How a nanobody meets a VapC-family toxin: reading an interface through its substitutions

The target is a bacterial type II toxin-antitoxin system VapC family toxin; the chain shown may be one domain of it. Toxins of this family typically cut RNA until a partner antitoxin restrains them. The binder is a nanobody, a single antibody domain that reaches its target mainly through three loops, CDR1, CDR2 and CDR3. Structures and outcomes alike are computed here, and none has been measured in a laboratory. Residues are numbered sequentially along each chain shown, not by an antibody scheme.

Target sequence: MITAVADSHVLNWYLSGDKPLSDSARQHLETTLTNRDQIAVSTISIVELIYLTEKGRIGSKILTSLTTDLSEANGLFKEIPLDIQVARAFTRIVHADIPEMFDRVIAATALMLNVPLITADHKIRAANIPTIW

Starting nanobody: QVQLVESGGGLVQAGGSLRLSCAASGATDNLGYMTWFRQAPGKEREFVAAVFLKTGLITYLPSVKGRFTISRDNAKNTVYLQMSSLKPEDTAVYYCGGLVPDPDDPGGFDYYWGQGTQVTVSS

Predicted starting complex, target first:
């Protein structure tokens, strides 16, 4: 069962063990893992991590850890494609609430799946979407 | 198709408590989640709390954790927001929201809002 969507910052922080991840976000991810449930990851977030890896902005081990997890039958993360259903949900989000296109795709994925979004982004937390932080 | 009616707002002094209620009626069988949002004059609307009805998952705005509690009465289709240790910055119109997914169309859903209830916290 999918319990939440994670944005690309949350993915990076979780996979690296980095400190900015909030206690509530870490606990939700770890409870999901313990219950053998899954965290949704948009294809757009995977593309963003690839881009950041190519630019040297994050270590290559982050992307390798993610792609290994995605290929495992019991992995924590599940890819959710950017498709017409996500695009339909995207039209329901007011641009002024979430002006960044990639963030709006990630939020649309959470609306479509009827789950909260794990995000530190205060502008996403100001939108009409339940969030975890 | 779904109607949401808030109640329980009012004027309260700082440090006080209020309990907001949101009663859902109409075609409520497929409600996915119910939320509280708030909007102060001149400010952006702000997520406060949600309860996901299938899983029982509850999430809060970080600044209200430990002070606010969301709960539900499934028999009455009612969601509550118990607010304690109220501060002047909690002054806002509080809105109840609800999402009804379309079970046959993953990208389809309806979102409903109540009329809002005023909460005013005086110092």
């Amino acid at each position: 069962m999918i319990t939440a969507v994670a944005d690309s910052h949350v993915l990076n922080w979780y996979l690296s063990g980095d400190k900015p991840l909030s206690d509530s976000a870490r606990q939700h991810l770890e409870t999901t893992l313990t219950n053998r449930d899954q965290i949704a990851v948009s294809t757009i977030s995977i593309v963003e991590l690839i881009y950041l890896t190519e630019k040297g902005r994050i270590g290559s081990k982050i992307l390798t850890s993610l792609t290994t997890d995605l290929s495992e039958a019991n992995g924590l993360f599940k890819e959710i494609p950017l498709d017409i259903q996500v695009a339909r949900a995207f039209t329901r989000i007011v641009h002024a609430d979430i002006p960044e296109m990639f963030d709006r795709v990630i939020a649309a994925t959470a609306l479509m799946l009827n789950v909260p979004l794990i995000t530190a982004d205060h502008k996403i937390r100001a939108a009409n979407i339940p969030t975890i932080w | 198709q779904v109607q949401l009616v808030e109640s329980g707002g009012g004027l309260v002094q700082a440090g006080g408590s209020l309990r907001l209620s949101c009663a859902a009626s109409g075609a409520t069988d497929n409600l996915g989640y119910m939320t509280w949002f708030r909007q102060a004059p001149g400010k952006e609307r702000e997520f406060v709390a949600a309860v996901f009805l299938k899983t029982g998952l509850i999430t809060y705005l970080p600044s209200v954790k430990g002070r606010f509690t969301i709960s539900r009465d499934n028999a009455k289709n009612t969601v509550y927001l118990q607010m304690s240790s109220l501060k002047p910055e909690d002054t806002a119109v509080y809105y109840c929201g609800g999402l009804v997914p379309d079970p046959d169309d993953p990208g389809g859903f309806d979102y409903y809002w109540g009329q809002g209830t005023q909460v005013t916290v005086s110092s």

In its modelled pose, the starting design rests largely on the target's C-terminal loop. The binder's Tyr33, Phe47, Ala50 and Phe52 all pack on the target's Pro130, and Phe52 also reaches Asn114, Val115 and Pro116. Nearby, Leu57 packs on His28 and Pro116, while Thr59 hydrogen-bonds to the backbone of Thr131. CDR3 lies over a helical face: Asp105 forms a salt bridge with the target's Arg88, and Phe109 packs on Ala89, Arg92 and Leu111. Framework residues Phe37 and Trp113 add contacts with Asn128. Each trial below changes the running best, which at first is this design.

Trial 1. What happens with p.Tyr33Pro in CDR1, p.Phe52Gly in CDR2, and p.Gly107Phe with p.Gly108Asp in CDR3?
Result: the variant ranks far worse, and the starting design remains the running best. The model no longer places the complex with confidence. Before the change, Tyr33 and Phe52 pack on Pro130, Gly107 only grazes the helical face, and Gly108 has no steady contact. Losing two aromatic side chains at Pro130 probably hurts, but four substitutions together cannot be separated.

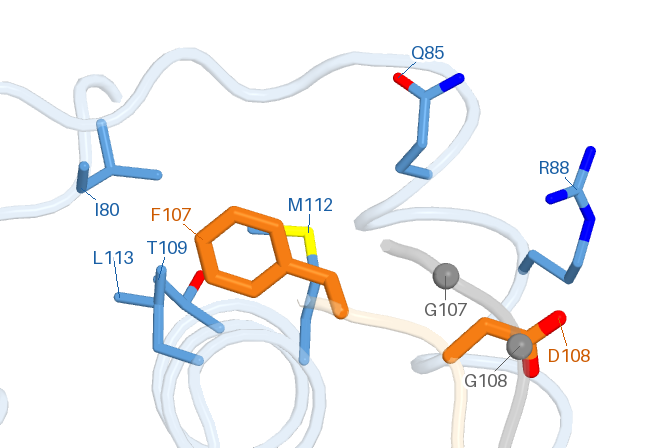
Close-up of p.Gly107Phe and p.Gly108Asp laid onto the earlier pose, near Gln85, Arg88 and Met112, with the old side chains gray, the new ones orange and the target's residues blue. Only one of the repeated predictions is pictured each time, with dashes for its possible hydrogen bonds; only those that persist from model to model count as bonds in the text.

Trial 2. What does p.Gly32Leu do, alone, in CDR1?
Result: this single substitution is expected to hurt badly, so the running best stays. Gly32 makes only light contact with the target's Asn114, and with leucine the predicted placement becomes unreliable. A bulky, nonpolar side chain may suit this spot beside a polar asparagine poorly, though the contacts alone do not explain so large a drop.

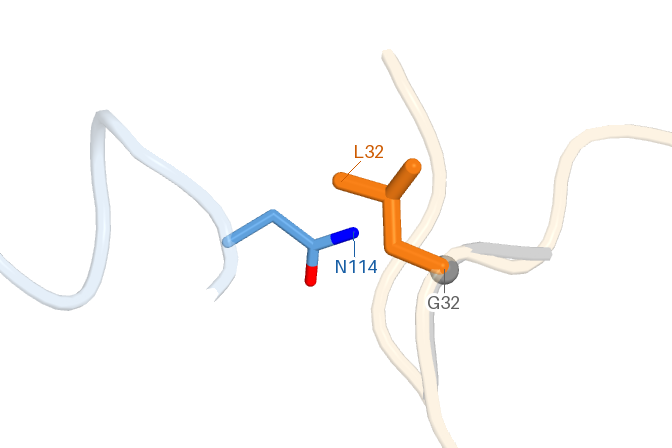
Close-up of p.Gly32Leu laid onto the earlier pose, with the target's Asn114.

Trial 3. How does the design respond to p.Ala50Lys and p.Leu57Phe in CDR2, with p.Gly107Ser and p.Asp110Ser in CDR3?
Result: the combination underperforms in silico by a wide margin and is not carried forward. Ala50 packs on Pro130 and Leu57 on His28 and Pro116; Gly107 and Asp110 touch the target only lightly. None of these contacts can be followed into the variant, whose pose is uncertain. A charged lysine is a doubtful partner for nonpolar Pro130, but the trial does not isolate it.

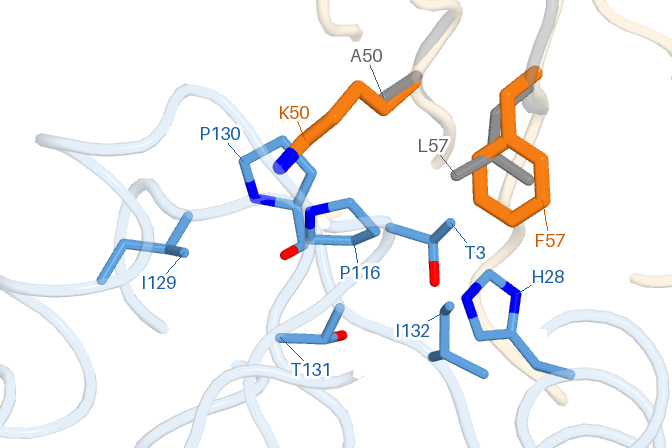
Close-up of p.Leu57Phe and p.Ala50Lys laid onto the earlier pose, with His28, Pro116 and Pro130 among the target residues drawn.

Trial 4. What follows from p.Tyr33Leu in CDR1 together with p.Gly108Asp in CDR3?
Result: the pair ranks better and becomes the running best. Leu33 keeps the packing on Pro130, while Asp108 packs on Arg88 and forms a salt bridge with Arg92, where Gly108 had no steady contact. Elsewhere, Gly32 gains a backbone hydrogen bond to Asn114, Leu99 packs on Leu111, and the backbones of Gly107 and Ala89 pair. An acid facing basic arginines is a likely source of help, though the two substitutions are not tested apart.

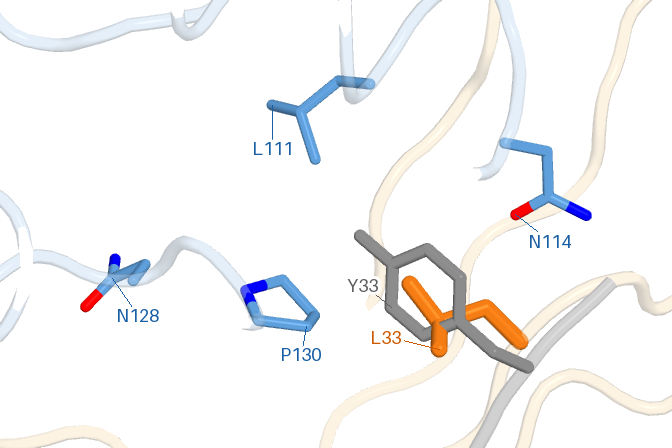
Close-up of p.Tyr33Leu, with the target's Leu111, Asn114, Asn128 and Pro130.

Trial 5. Can the new running best accept p.Leu33Phe in CDR1 and p.Leu99Arg, p.Pro106Arg and p.Asp108Pro in CDR3?
Result: it falls far behind, and the running best is unchanged. The old side chains include Leu33 on Pro130, Leu99 on Leu111, and Asp108 on Arg88 and Arg92; Pro106 barely meets Gln85 and Met112. No dependable pose replaces them. Adding two positive charges while removing an acid probably works against a face rich in arginine, but no single change can be blamed.

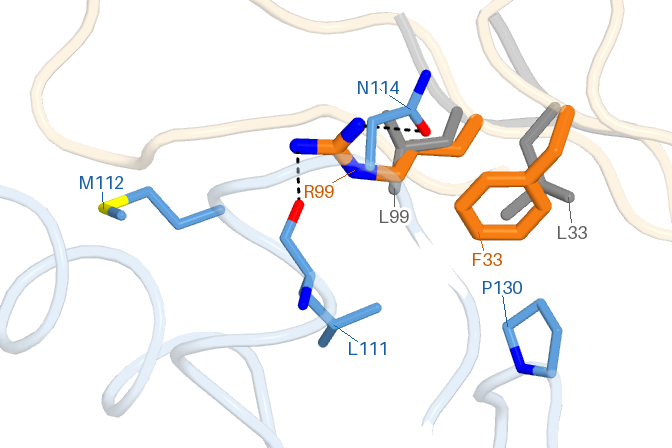
Close-up of p.Leu99Arg and p.Leu33Phe, with the target's Leu111, Met112, Asn114 and Pro130.

Trial 6. What if CDR3 takes p.Pro106Gly and p.Phe109Leu?
Result: the pair is expected to hurt severely, and the running best is kept. Phe109 packs on Ala89, Arg92, Leu111 and Met112, and its backbone hydrogen-bonds to Arg92; Pro106 contributes little direct contact. With both changed, the model loses its confident placement. Replacing a broad aromatic ring with a smaller side chain may weaken the packing, but the role of Pro106 remains unresolved.

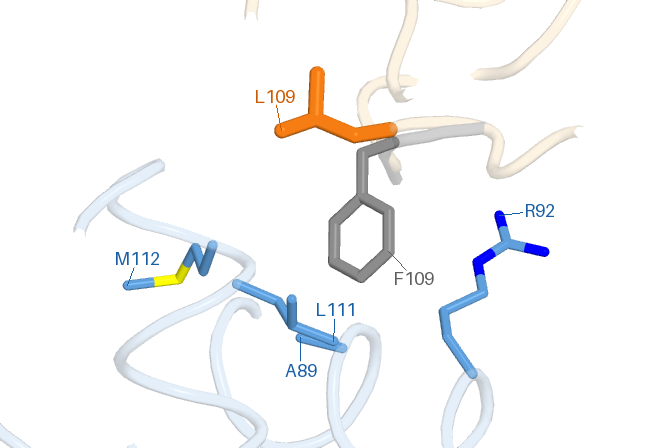
Close-up of p.Phe109Leu laid onto the earlier pose, with the target's Ala89, Arg92, Leu111 and Met112.

Trial 7. How do p.Gly32Lys and p.Leu33Glu in CDR1, p.Leu57Ile in CDR2 and p.Asp108Arg in CDR3 fare together?
Result: far worse in the predicted ranking, so none is retained. Before them, Gly32 bonds through its backbone to Asn114, Leu33 packs on Pro130, Leu57 covers His28 and Pro116, and Asp108 pairs with Arg92. Afterwards there is no trustworthy interface to read. Arginine at position 108 would set like charge against Arg88 and Arg92, a plausible penalty within an inseparable group.

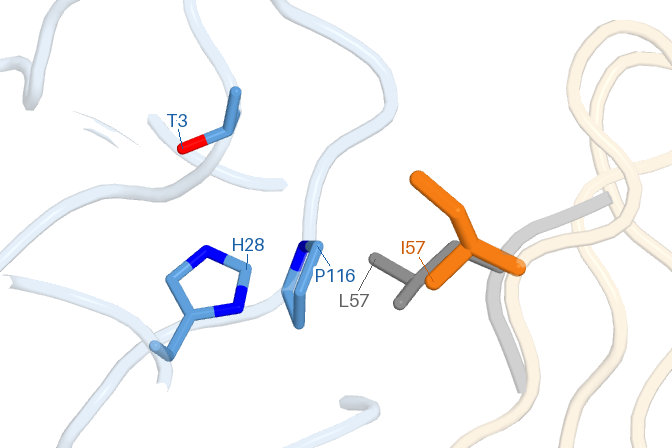
Close-up of p.Leu57Ile laid onto the earlier pose, with the target's Thr3, His28 and Pro116.

Trial 8. What is the effect of p.Leu33Arg in CDR1, p.Phe52Ser and p.Thr59Ala in CDR2, and p.Asp105Gln in CDR3?
Result: the variant underperforms in silico by a large margin; the running best stands. At stake are Leu33 on Pro130, Phe52 across Asn114, Val115, Pro116 and Pro130, the bond from Thr59 to the backbone of Thr131, and the salt bridge from Asp105 to Arg88. The model settles on no clear replacement. Less nonpolar surface and one fewer acid could both contribute.

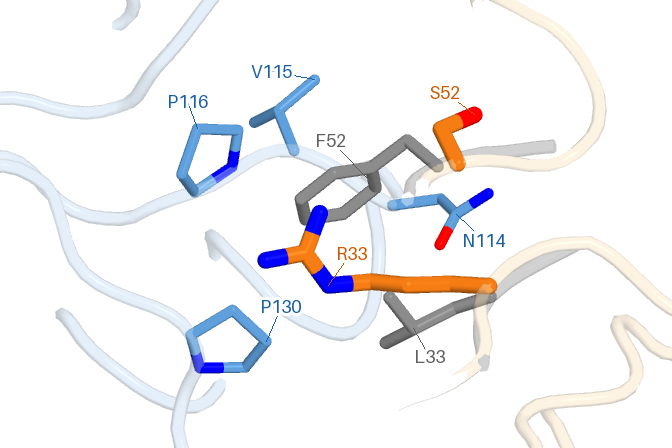
Close-up of p.Leu33Arg and p.Phe52Ser laid onto the earlier pose, with the target's Asn114, Val115, Pro116 and Pro130.

Trial 9. Does p.Ala50Ser, a small change in CDR2, alter the prediction?
Result: yes, it ranks far worse, and Ala50 stays. Alanine packs on the target's Pro130; with serine, confidence in the pose disappears. Because this substitution is alone, the loss belongs to it. The added polarity may suit a nonpolar contact less well, yet that hardly accounts for the size of the effect.

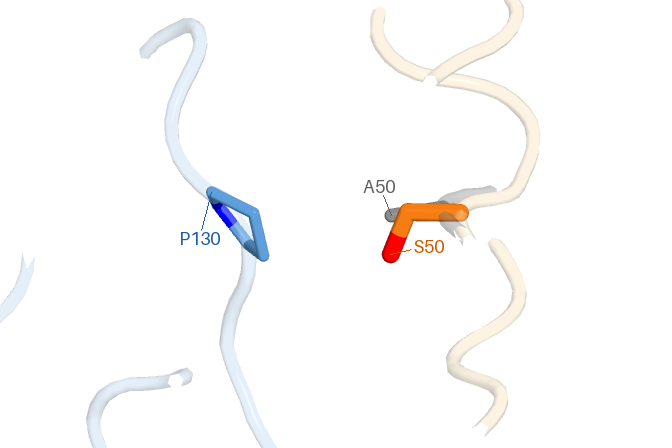
Close-up of p.Ala50Ser, with the target's Pro130.

Trial 10. What does p.Tyr111Gln do near the end of CDR3?
Result: it ranks better and is carried forward. Tyr111 only brushes Leu111 and Asn128 of the target, whereas the side chain of Gln111 hydrogen-bonds to the backbone of Arg92. Exchanging slight contact for a polar bond is a reasonable explanation for this isolated gain.

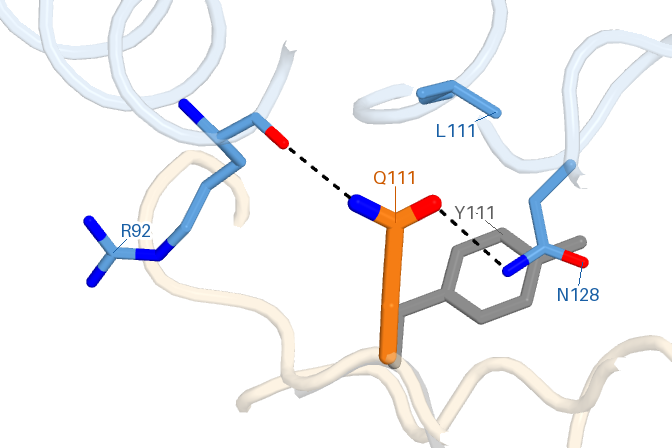
Close-up of p.Tyr111Gln, with the target's Arg92, Leu111 and Asn128.

Trial 11. How does p.Leu33Met compare at the centre of CDR1?
Result: the prediction is about the same, and the running best keeps leucine. Both side chains pack on Pro130. Their shared nonpolar character probably makes them near equivalents here.

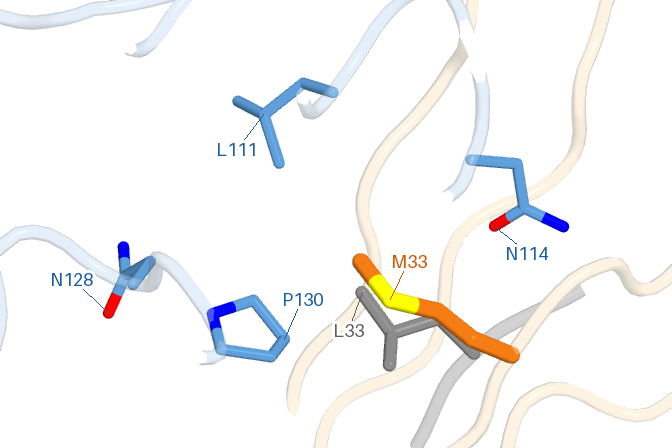
Close-up of p.Leu33Met, with the target's Leu111, Asn114, Asn128 and Pro130.

Trial 12. What happens when p.Leu33Phe in CDR1 joins p.Pro101Tyr, p.Gly107Ala and p.Asp110Ser in CDR3?
Result: the group outperforms the running best in silico and replaces it. Phe33 now packs on Leu111 and Asn128 as well as Pro130. Tyr101 replaces a faint touch on Asn114 with packing on Leu111 and Asn114, plus hydrogen bonds to Asn114 and to the backbone of Leu111. Ala107 packs on Gln85, Arg88, Ala89 and Met112, and Ser110 hydrogen-bonds to Arg92. Phe109 gives up its packing on Met112. The broader mix of nonpolar and polar contacts likely helps, but the gain belongs to the group.

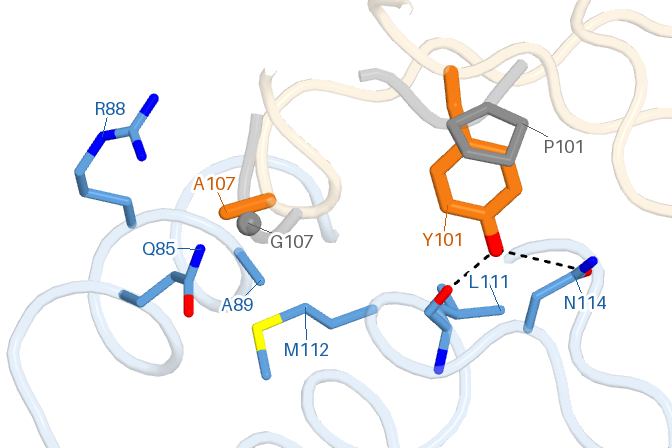
Close-up of p.Gly107Ala and p.Pro101Tyr, with Arg88, Ala89, Leu111 and Asn114 among the target residues drawn.

Trial 13. Do larger side chains, p.Thr55Tyr in CDR2 and p.Ala107Tyr in CDR3, change the ranking?
Result: they rank worse, so the running best is unchanged. Tyr55 actually gains packing on Met1 and a hydrogen bond to the backbone of Asn114, where Thr55 barely meets Met1. Tyr107 keeps Gln85, Ala89 and Met112 but loses Arg88. Tyrosine's bulk at position 107 may cost more than it gives, though the contacts do not settle this.

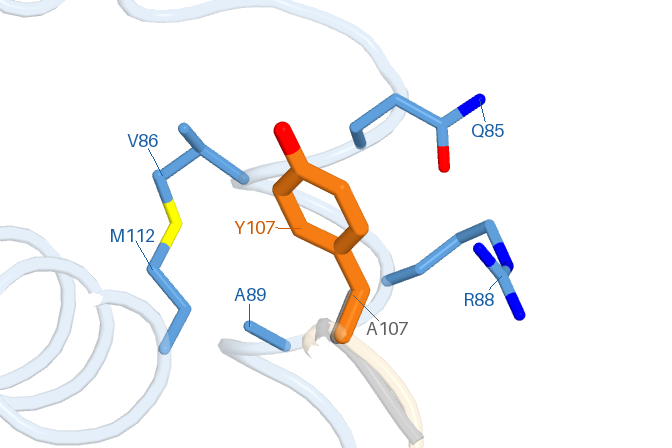
Close-up of p.Ala107Tyr, with the target's Gln85, Val86, Arg88, Ala89 and Met112.

Trial 14. What if CDR2 carries p.Leu57Gln?
Result: there is no clear predicted difference, and leucine is retained. Leu57 packs on His28 and Pro116; Gln57 keeps Pro116, loses His28 and hydrogen-bonds to the backbone of Thr3. A new polar bond probably offsets the lost nonpolar contact.

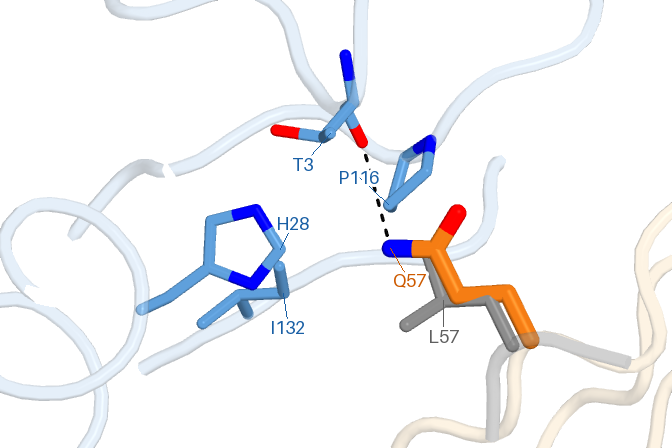
Close-up of p.Leu57Gln, with the target's Thr3, His28, Pro116 and Ile132.

Trial 15. How do p.Phe52Tyr and p.Thr55Lys in CDR2 combine with p.Leu99Phe and p.Tyr112Ile in CDR3?
Result: the combination is expected to hurt, and it is set aside. Tyr52 preserves the packing of Phe52 and adds a hydrogen bond to the backbone of Val115. Lys55 packs on Met1 and Val115 and bonds to the backbone of Ile2, while Phe99 packs on Leu111 and Asn128. Yet Ile112 loses a faint touch on Asn128, and the hydrogen bonds from Thr35 to Asn128 and Tyr101 to Asn114 vanish. Those lost polar bonds may outweigh the gains.

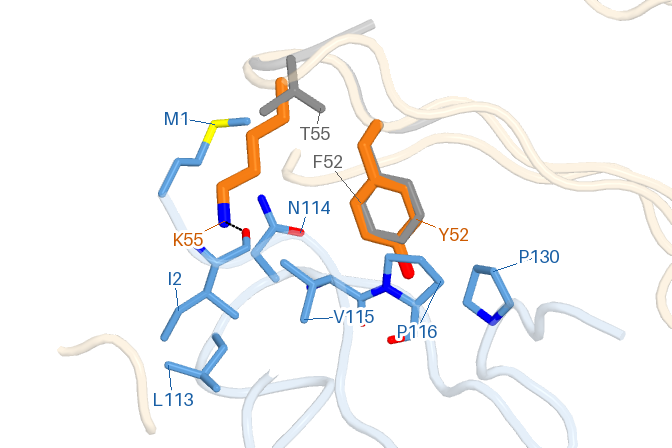
Close-up of p.Phe52Tyr and p.Thr55Lys, with Met1, Asn114, Val115 and Pro130 among the target residues drawn.

Trial 16. What do p.Gly32Asp in CDR1 and p.Tyr101Trp in CDR3 do together?
Result: the pair ranks far worse, leaving the running best in place. Asp32 packs on Asn114, and Arg45 gains a hydrogen bond to the backbone of Ala126. Trp101, however, barely meets Leu111 and Met112, losing both hydrogen bonds and the firm packing of Tyr101; Ala107 also leaves Met112. Tryptophan lacks tyrosine's hydroxyl, a possible part of the loss, but Asp32 is not excluded.

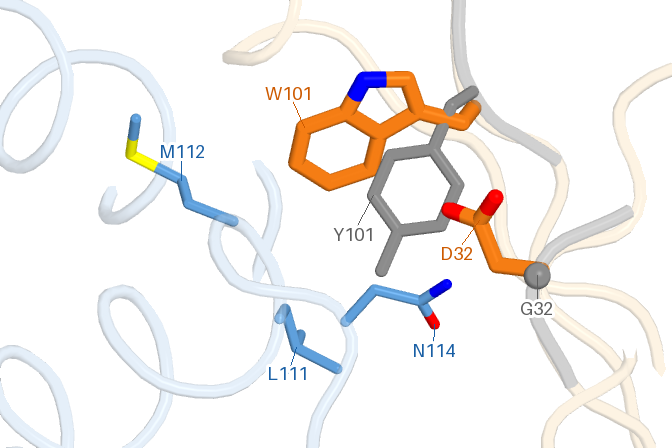
Close-up of p.Tyr101Trp and p.Gly32Asp, with the target's Leu111, Met112 and Asn114.

Trial 17. How does CDR3 tolerate p.Gly97Arg, p.Leu99Phe, p.Tyr101Lys and p.Tyr112Lys?
Result: it ranks far worse, and the running best is kept. Arg97 packs on Asn128 and bonds to its backbone, and Phe99 still covers Leu111. Lys101 bonds to the backbones of Leu111 and Met112 but loses the hydrogen bond to Asn114 and the packing on Leu111. Lys112 has no steady contact, and Thr35 and Pro62 lose their contacts with Asn128 and Trp133. Three added positive charges may be unwelcome near the target's arginines, but the contacts do not fully explain the drop.

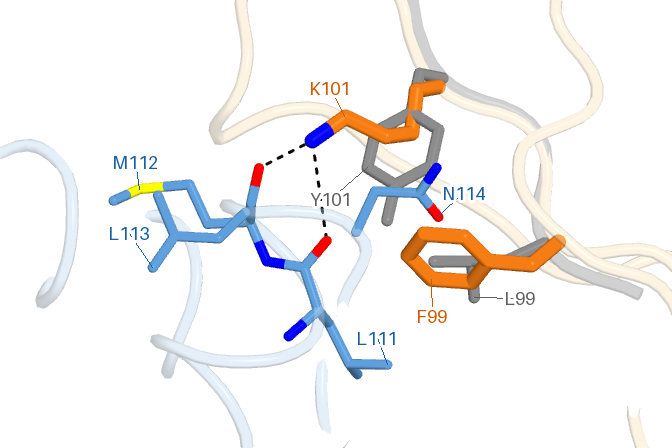
Close-up of p.Tyr101Lys and p.Leu99Phe, with the target's Leu111, Met112, Leu113 and Asn114.

The overall best is the design from trial 12, which ranks far better than the start. It differs by p.Tyr33Phe, p.Pro101Tyr, p.Gly107Ala, p.Gly108Asp, p.Asp110Ser and p.Tyr111Gln.

Final nanobody: QVQLVESGGGLVQAGGSLRLSCAASGATDNLGFMTWFRQAPGKEREFVAAVFLKTGLITYLPSVKGRFTISRDNAKNTVYLQMSSLKPEDTAVYYCGGLVYDPDDPADFSQYWGQGTQVTVSS

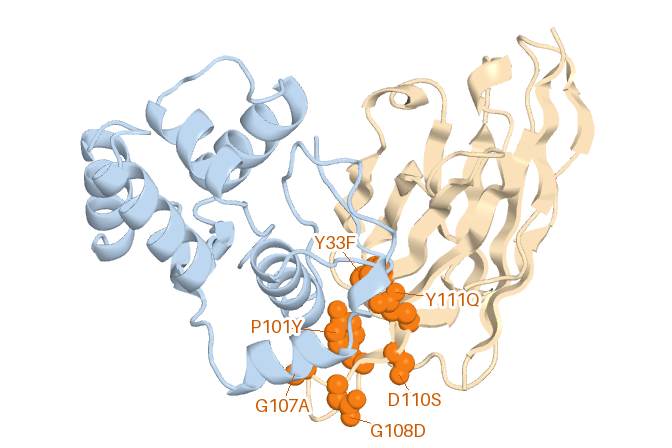
The whole final complex, with the target pale blue, the binder pale orange and the side chains that differ from the start shown as orange spheres.

What does this target want from a binder? Around Pro130, the predictions favor nonpolar contact: Phe33, Phe47, Ala50 and Phe52 carry it in the final model. Leucine and methionine are interchangeable at 33 in the direct comparison, while proline, glutamate and arginine there appear only in failed groups. Ala50 deserves particular care, since serine alone is predicted to be very damaging. Gly32 is similarly sensitive to leucine. Position 57 is more forgiving, accepting leucine or glutamine.

Against Arg88 and Arg92, the predictions favor acids at 105 and 108, with Ser110 adding a polar bond to Arg92. Phe109 supplies aromatic packing beside them, and a small Ala107 fits the final arrangement. At 101, tyrosine joins nonpolar contact with hydrogen bonding near Leu111 and Asn114; tryptophan and lysine fare badly, though only in company. Gln111 is favored over tyrosine, but its bond to the backbone of Arg92 is not listed in the final model, where it packs on Ala127 and Asn128 instead.

It seems wise to avoid extra positive charge near the arginines, polar or charged replacements at Ala50, and bulk at Gly32. More contacts do not guarantee a better prediction, and lessons drawn from grouped substitutions remain tentative until each is tried alone.